Mutating a nanobody against an ABM domain-containing protein

The starting design is a 120-residue nanobody (VHH) with this sequence: EVQLVESGGGLVQAGGSLRLSCAASGFTVSDYPMYWYRQAPGKEREWVAAINEDGKPSYADSVKGRFTISRDNSKNTVYLQMNSLKPEDTAVYYCNVQIWGLSAVELRYWGQGTQVTVSS

Its target is an ABM domain-containing protein from Sphingomonadales: MQNLVFVRFFPKEGAFDRVKAILETMVENTRTEPGCLVYDLYEVKDPEGNGGVLGLVEQYRDDAALLAHREYQYYKDYRATIMDYLRAPIEVNLLNPIDVR

Co-folded model of the target and the binder:
């Protein structure tokens, strides 16, 4: 099983919907990629149930597919645009499987 | 081996200016987003500024208009120009990069930090 990528976005006050819209466009585009297995958008809630953070769960067939994903123009456009609406850097974590189905 | 070395911190009066440097080795600064963070005593580390691969800057609201991040690719160095300094800017400032290669592994690297103290 290839590694799962978990990504978090921290929108500025008042920017949640704008960040969501940018990421919804990325979902549509990325799911067309032949090497993309998973590209799913979530709101991330804290233990008290409060939201305001957006999350992506991503999985690619192999390393080449992940590198290809980063070469598409829409990927470059999203990276150039989205930081204007964030209060913190994009958090990217690579998840190694230990016990997954 | 990735290394980040911050310099340029010091004591300055409110309203003054400082320029921080982050000298990088083991990677090319224009290949990855580069970040400045800061941490005041008793507080969590907070993001200050970023510069993307294509040179586009972004800032935390608290420093926007006063701080400028820039990059000199020939020296493999990132800068933080801090103007109109306030006592609230007192912190240790850290340079940060997340590096990924062809293996798609992302690793986070931090410098040792440089102290900035703004007196009233």
């Amino acid at each position: 099983m290839q590694n799962l990528v978990f990504v978090r976005f921290f929108p500025k006050e008042g920017a949640f919907d704008r960040v969501k819209a940018i990421l919804e466009t990325m979902v549509e585009n990325t799911r067309t990629e032949p090497g993309c297995l998973v590209y799913d958008l979530y709101e991330v809630k804290d233990p008290e149930g409060n939201g305001g953070v957006l999350g992506l769960v991503e999985q690619y067939r192999d390393d080449a597919a992940l590198l290809a994903h980063r070469e598409y123009q829409y990927y470059k456009d999203y990276r150039a645009t989205i930081m204007d609406y964030l209060r913190a850097p994009i958090e990217v974590n690579l998840l190694n499987p230990i016990d997954v189905r | 081996e990735v290394q980040l070395v911050e310099s340029g911190g010091g004591l300055v009066q409110a309203g003054g200016s400082l320029r921080l440097s982050c000298a990088a080795s083991g990677f090319t600064v224009s290949d990855y987003p580069m970040y400045w963070y800061r941490q005041a005593p008793g507080k969590e580390r907070e993001w200050v500024a970023a510069i993307n691969e294509d040179g586009k800057p972004s800032y935390a609201d608290s420093v926007k208009g006063r701080f400028t991040i820039s990059r000199d690719n020939s020296k493999n160095t990132v800068y933080l120009q801090m103007n109109s300094l306030k006592p609230e800017d007192t912190a240790v400032y850290y340079c940060n990069v997340q590096i990924w290669g062809l293996s798609a592994v992302e690793l986070r690297y931090w410098g040792q930090g440089t102290q900035v103290t703004v007196s009233s």

All structures and binding effects described here are computed, with none measured. Residues are numbered sequentially along each chain, without an antibody numbering scheme.

The nanobody's Tyr35 in CDR1 and framework residues Tyr37 and Trp47 gather around Pro89 in a target loop. In CDR2, Asn52 and Lys56 hydrogen-bond to the backbone of a target helix, where Lys56 also forms a salt bridge with target Asp84 and Ser58 rests on target Met83. CDR3 reaches target Leu67 and Arg70 on a helix and target Val92 and Leu94 on a strand. Framework Asp61 pairs with target Lys12, which also lies near the binder's like-charged Lys64. This design is the first running best.

Q: What do G101T and L102R do in CDR3?

A: The mutant scores below the starting design. Gly101 has no steady partner, while Leu102 lies against target Leu67. Arginine puts a charge at that hydrophobic contact, but the mutant cannot be placed reliably, so the cause stays open.

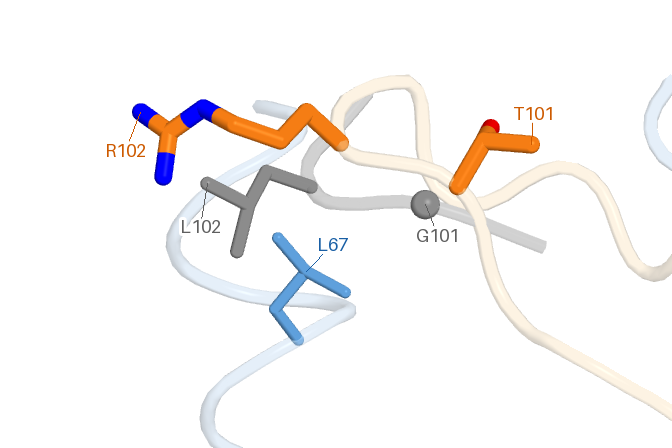
L102R and G101T near target Leu67, with old side chains in gray, new ones in orange and target residues in blue. Throughout, dashed lines are the polar contacts of just the one model drawn; the text counts only contacts that most of the models share.

Q: How do P33Y and Y35D in CDR1 fare with Y59M in CDR2?

A: Predicted affinity is lower. Beforehand, Pro33 grazes target Arg79, Tyr35 rests on target Pro89, and Tyr59 makes no lasting contact. The new binding mode is uncertain, but aspartate would remove an aromatic face of the kind that suits a proline ring.

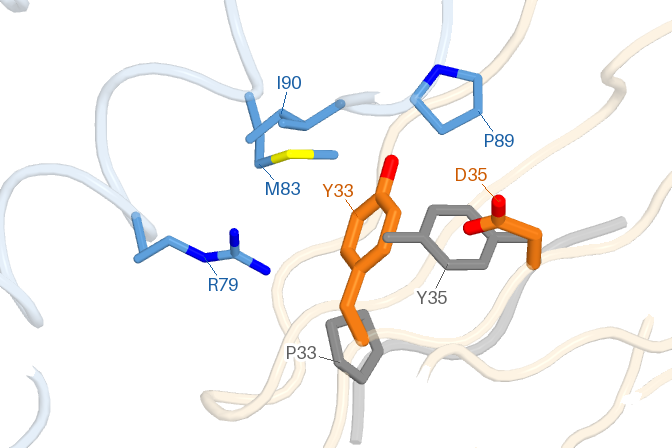
P33Y and Y35D with target Arg79, Met83, Pro89 and Ile90.

Q: What about Y35E in CDR1 with Q98V and L102W in CDR3?

A: This mutant is predicted to bind more weakly, and its placement is unclear. Glutamate replaces the ring beside target Pro89, valine shortens a residue that brushes target Ile90 and Val92, and tryptophan enlarges the one on target Leu67. Any of these could contribute.

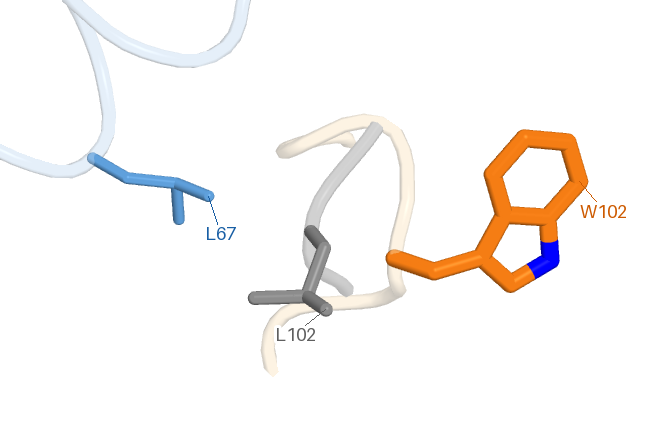
L102W beside target Leu67.

Q: What comes of Y35W, S58V and R108N, one in each CDR?

A: They score below the running best. The original residues meet target Pro89, Met83 and the Val92 backbone, respectively. Tryptophan keeps position 35 aromatic but may be too bulky, though there is no dependable model of the new complex.

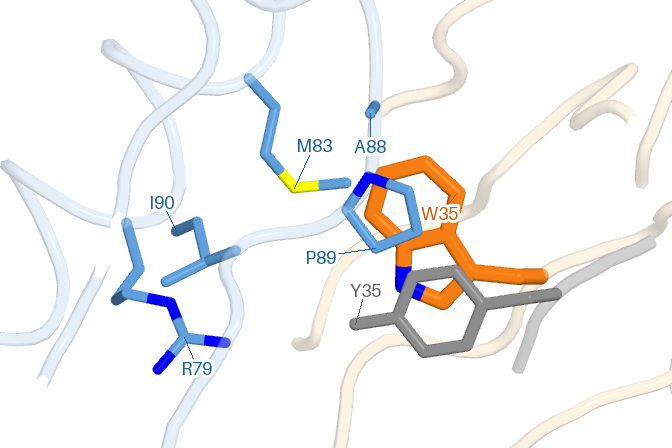
Y35W among target Arg79, Met83, Ala88, Pro89 and Ile90.

Q: How does Y35E do alongside L102F and E106D in CDR3?

A: Weaker binding is predicted, with no settled orientation. The CDR3 mutations keep a hydrophobic residue where Leu102 meets target Leu67 and an acid where Glu106 meets target Val92. Charging the position beside target Pro89 is the sharpest chemical change and a plausible cause.

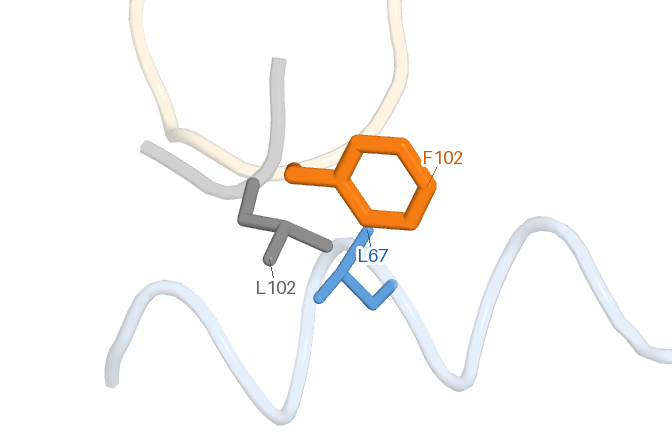
L102F beside target Leu67.

Q: What is the effect of A104I and E106R in CDR3?

A: The mutant scores level with the starting design, which stays the running best. Ile104 only skims target Leu94, as alanine does, and Arg106 gives up the contact Glu106 makes with target Val92. That contact seems to be worth little.

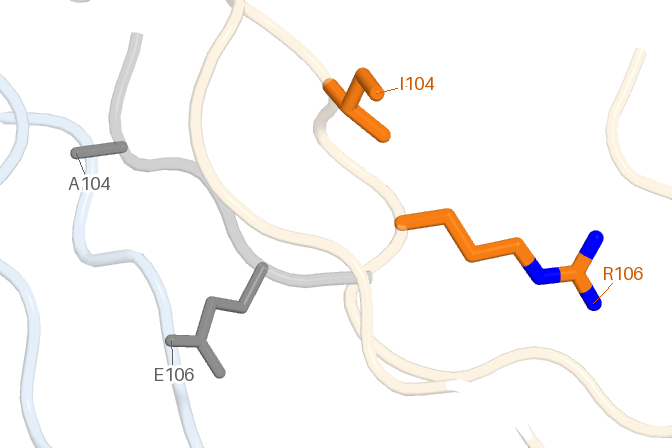
A104I and E106R, with the old binder laid onto the new pose.

Q: What happens with Y35W in CDR1, S58R in CDR2 and G101F in CDR3?

A: Predicted affinity is lower. Larger side chains replace Tyr35 on target Pro89, Ser58 on target Met83 and the unengaged Gly101. Crowding is possible, but the mutant's position is too uncertain to tell.

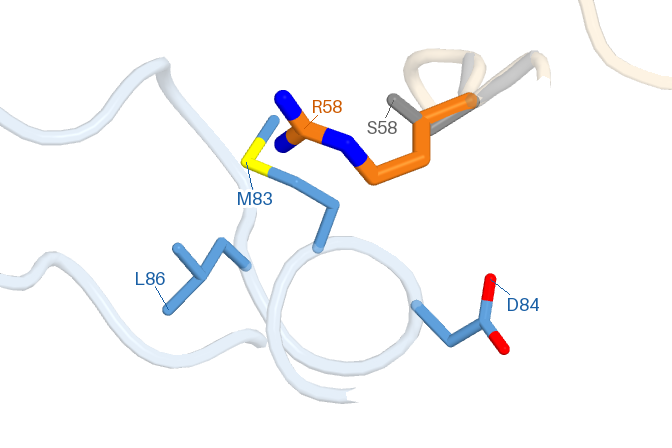
S58R laid onto the earlier design's pose, with target Met83, Asp84 and Leu86.

Q: And P33K and Y35F in CDR1 with P57F in CDR2?

A: This combination scores below the running best and yields no trustworthy arrangement. Pro57 has no regular contact to lose. Lysine at 33 could be repelled by target Arg79, while phenylalanine strips the hydroxyl from the ring beside target Pro89.

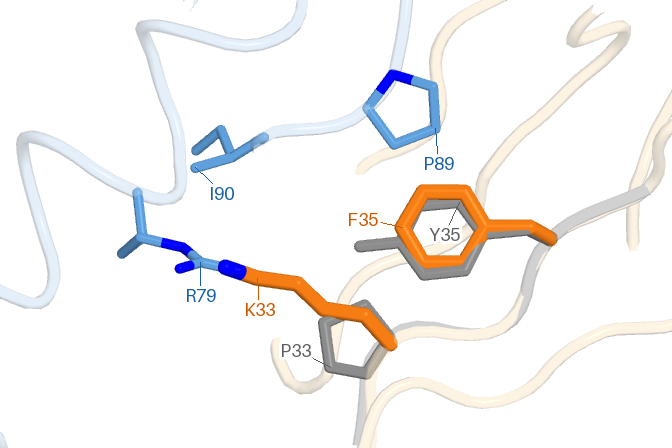
Y35F and P33K laid onto the earlier design's pose, with target Arg79, Pro89 and Ile90.

Q: What do P33D in CDR1 and Q98E and G101T in CDR3 do?

A: The mutant scores far above the starting design and becomes the running best. Asp33 forms a salt bridge with target Arg79, which proline only grazes. Glu98 settles against target Val92, and Thr101 meets target Asp63, where glycine has no partner.

Nearby, binder Leu102 leaves target Leu67 for target Asp62, and its backbone hydrogen-bonds to target Asn3 and Asp63. Binder Trp100 leaves target Arg70. Charge pairing and a reseated CDR3 may both help, but no mutation is isolated.

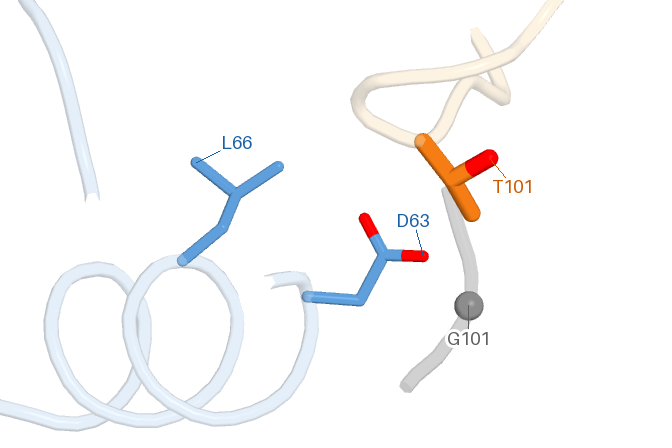
G101T with target Asp63 and Leu66, the old binder laid onto the new pose.

Q: How does S58R in CDR2 fare with L102H and L107F in CDR3?

A: It is predicted to bind more weakly than the new running best. Arg58 keeps target Met83 and adds a salt bridge to target Asp84, while Phe107 retains leucine's contacts with target Val92 and Leu94. However, the binder shifts, His102 loses leucine's hold around target Asp63, and binder Lys56 loses its hydrogen bond to target Ala80. These losses apparently outweigh the gains.

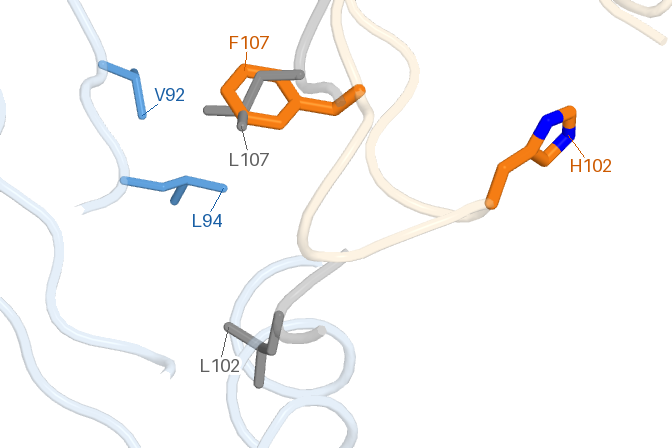
L102H and L107F with target Val92 and Leu94, the old binder laid onto the new pose.

Q: What about N52L in CDR2 and E106V in CDR3?

A: Predicted affinity is higher, and both mutations carry forward. Asn52 by now only brushes target Ala80, whereas leucine sits against target Ala80 and Met83. Val106 reaches target Leu94, replacing an idle glutamate. Matching nonpolar side chains to nonpolar surfaces probably helps. The binder also shifts: its Trp100 returns to target Arg70, its Ala104 meets target Asp63, and its Leu102 releases target Asn3 and Asp62.

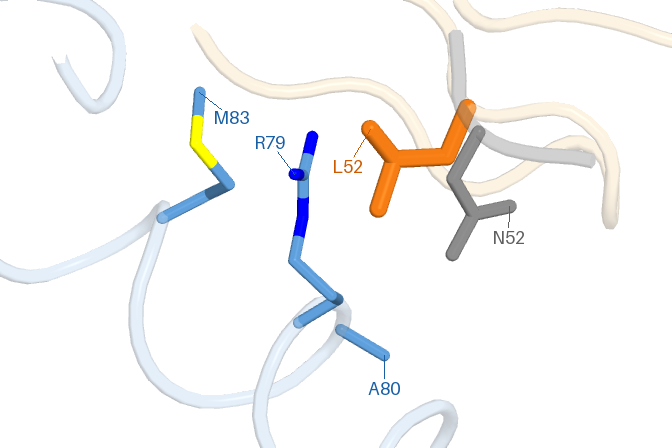
N52L with target Arg79, Ala80 and Met83.

Q: What follows from D33V and Y35F in CDR1 with P57E in CDR2?

A: The mutant scores far below the running best. In that design, Asp33 and Tyr35 both make polar bonds to target Arg79, which neither valine nor phenylalanine can supply. Glu57 would also put an acid near target Asp84. Both explanations are tentative, since the mutant's placement is unresolved.

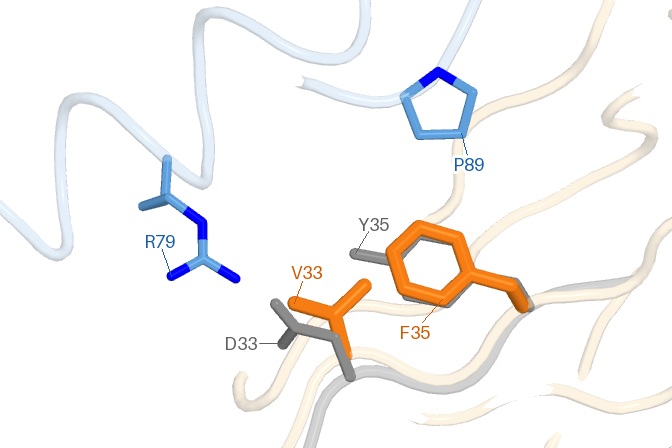
Y35F and D33V with target Arg79 and Pro89.

Q: How do D33N, P57F and W100Y, one in each CDR, compare?

A: Much weaker binding is predicted, without a reliable structure. Asparagine lacks the charge that pairs with target Arg79, and tyrosine may not span the surface that Trp100 covers across target Leu66, Arg70, Val92 and Leu94. Pro57 has only a glancing contact with target Asp84 to lose.

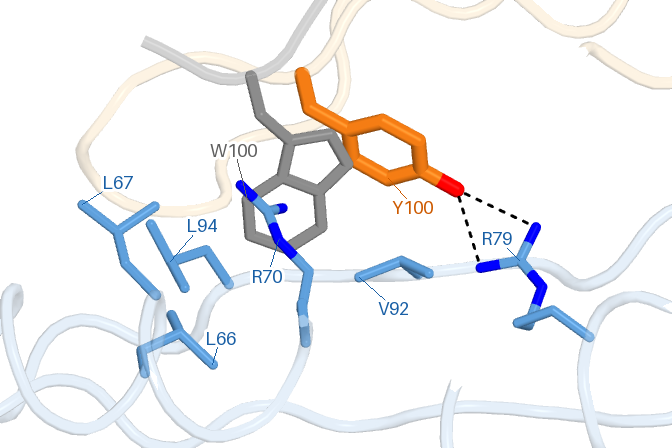
W100Y among target Leu66, Leu67, Arg70, Arg79, Val92 and Leu94.

Q: What does D33Y in CDR1 do with V105F and V106M in CDR3?

A: Predicted affinity is far lower. The salt bridge to target Arg79 is removed, and larger residues replace two valines by target Leu94, where Val106 makes the firmer contact. Lost charge or added bulk could be responsible, but the new contacts cannot be established.

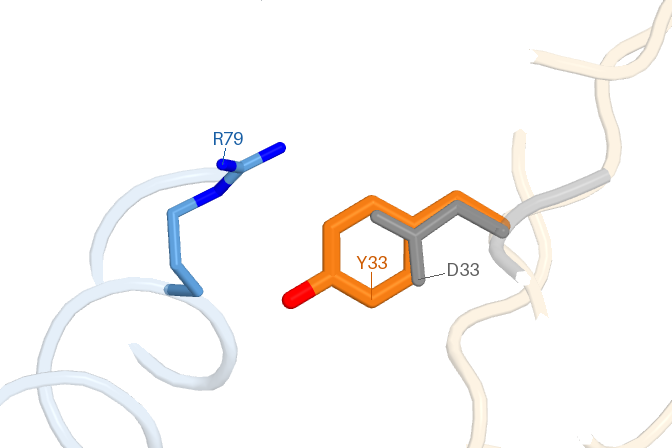
D33Y beside target Arg79.

Q: What happens with D54S in CDR2 and I99Y and L102R in CDR3?

A: This mutant is predicted to bind more tightly and becomes the running best. The contacts do not explain why. Ser54 loses a faint touch on target Ala80, position 99 still has no steady partner, and Arg102 skims target Leu67 as leucine does. Binder Trp100 even loses target Leu94. L102R also appears in an earlier losing mutant, so its surroundings or companion mutations seem to matter.

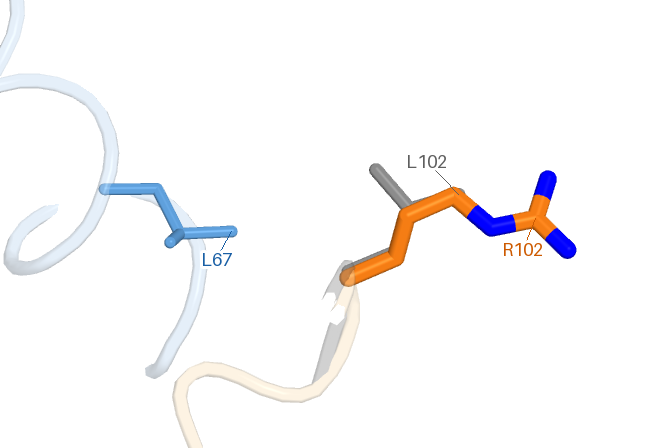
L102R beside target Leu67.

Q: How does D33Y in CDR1 fare with L52Q and K56I in CDR2?

A: It scores far below the running best. Tyr33 and Gln52 both hydrogen-bond to target Arg79, but the salt bridges to target Arg79 and Asp84 are gone. So are Leu52's contacts with target Ala80 and Met83 and binder Tyr35's hydrogen bond to target Arg79. The new neutral bonds seem a poor exchange.

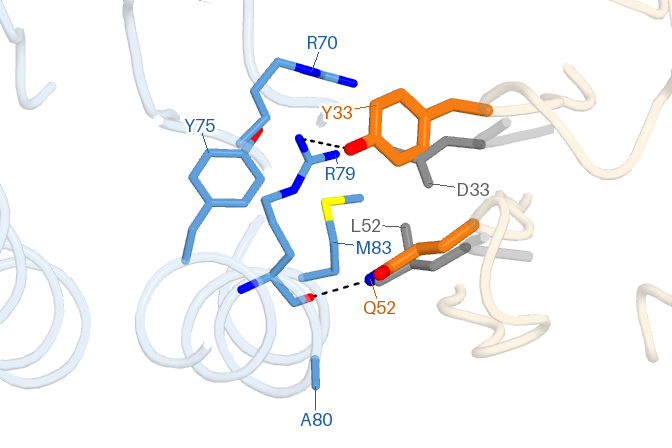
L52Q and D33Y with target Arg70, Tyr75, Arg79, Ala80 and Met83.

Q: What is the effect of A104S and R108K in CDR3?

A: The mutant is predicted to bind far more weakly. Ala104 nestles against target Asp63, Leu66 and Leu67, and serine keeps none of these contacts, perhaps because its hydroxyl suits the leucines poorly. Lys108 loses arginine's light touch on target Val92. Binder Tyr35 also loses its bond to target Arg79, although binder Arg102 moves onto target Leu67.

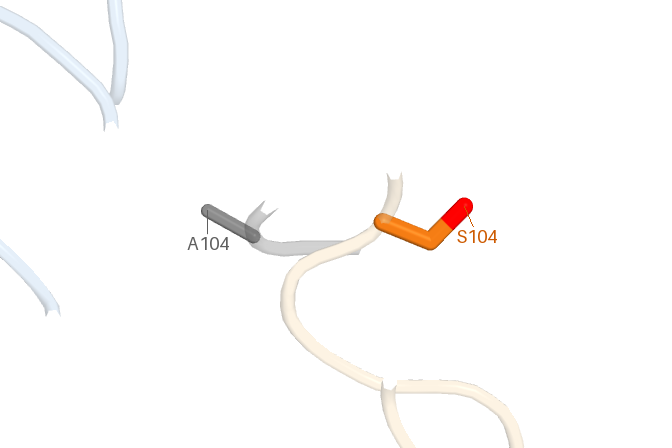
A104S, with the old binder laid onto the new pose.

Q: What about Y32N and D33P in CDR1 with V106L in CDR3?

A: Predicted affinity is about unchanged, and the running best stays. Position 32 is unengaged either way. Pro33 gives up the salt bridge to target Arg79, and binder Tyr35 loses its hydrogen bond there. Meanwhile, Leu106 covers target Val92 as well as Leu94, and binder Trp100 regains target Leu94. The added hydrophobic contact may compensate, and the salt bridge appears dispensable in this setting.

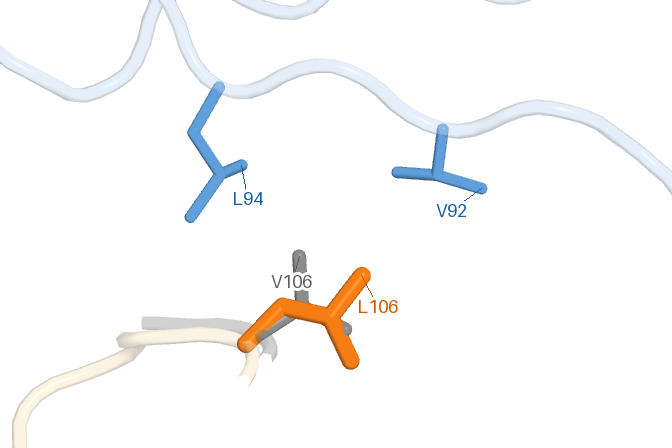
V106L with target Val92 and Leu94.

Q: What do S103Y and R108V do in CDR3?

A: They score below the running best. Tyr103 grazes target Asp63 just as serine does, and Val108 loses a marginal contact with target Val92. Such small differences do not account for the drop.

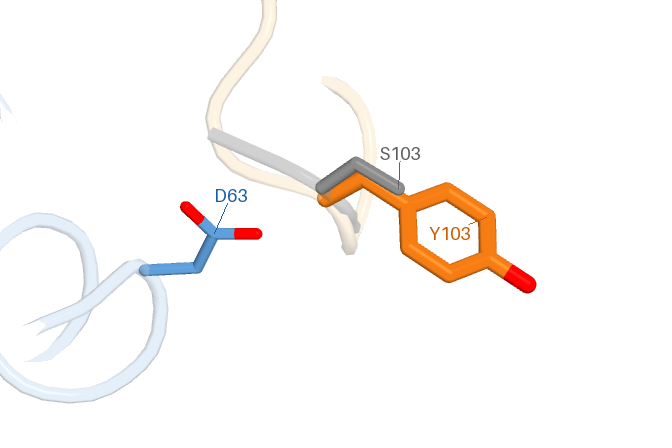
S103Y beside target Asp63.

The overall best design carries P33D, N52L, D54S, Q98E, I99Y, G101T, L102R and E106V. It scores far above the start, and its interface is predicted with confidence.

Its sequence is: EVQLVESGGGLVQAGGSLRLSCAASGFTVSDYDMYWYRQAPGKEREWVAAILESGKPSYADSVKGRFTISRDNSKNTVYLQMNSLKPEDTAVYYCNVEYWTRSAVVLRYWGQGTQVTVSS

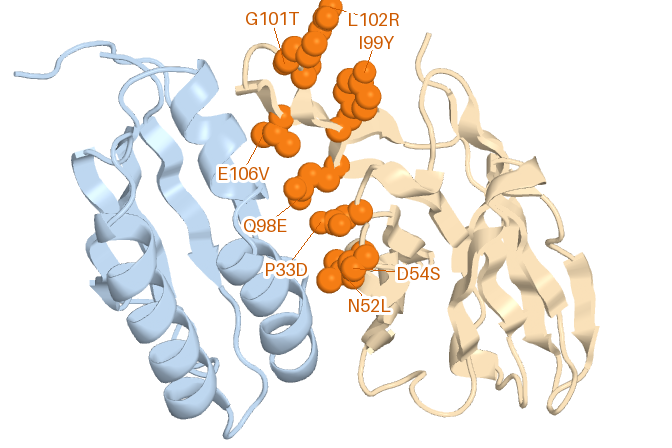
The whole final complex, with the target in pale blue, the binder in pale orange and side chains that differ from the start as orange spheres.

For this target, the predictions favor an aromatic cradle of binder Tyr35, Tyr37 and Trp47 around target Pro89. They also favor complementary charges, with binder Asp33, Lys56 and Asp61 facing target Arg79, Asp84 and Lys12, respectively. Nonpolar side chains carry much of the rest: Leu52 on target Ala80 and Met83, broad Trp100 on target Leu66, Arg70 and Val92, Ala104 against the target helix at Leu66 and Leu67, and valine or leucine at 106 on target Leu94.

The predictions argue against replacing binder Tyr35, since every mutant that does so scores lower, and against exchanging binder Leu52 or Ala104 for polar residues. At binder position 33, mutants that swap aspartate for valine, asparagine or tyrosine fall far behind, while proline holds level in a mutant that also has Leu106. An added salt bridge may not pay if contacts elsewhere are lost. Because every mutant combines mutations, these preferences are inferences, and together they favor keeping the aromatic cradle, pairing the target's charges and covering its hydrophobic patches.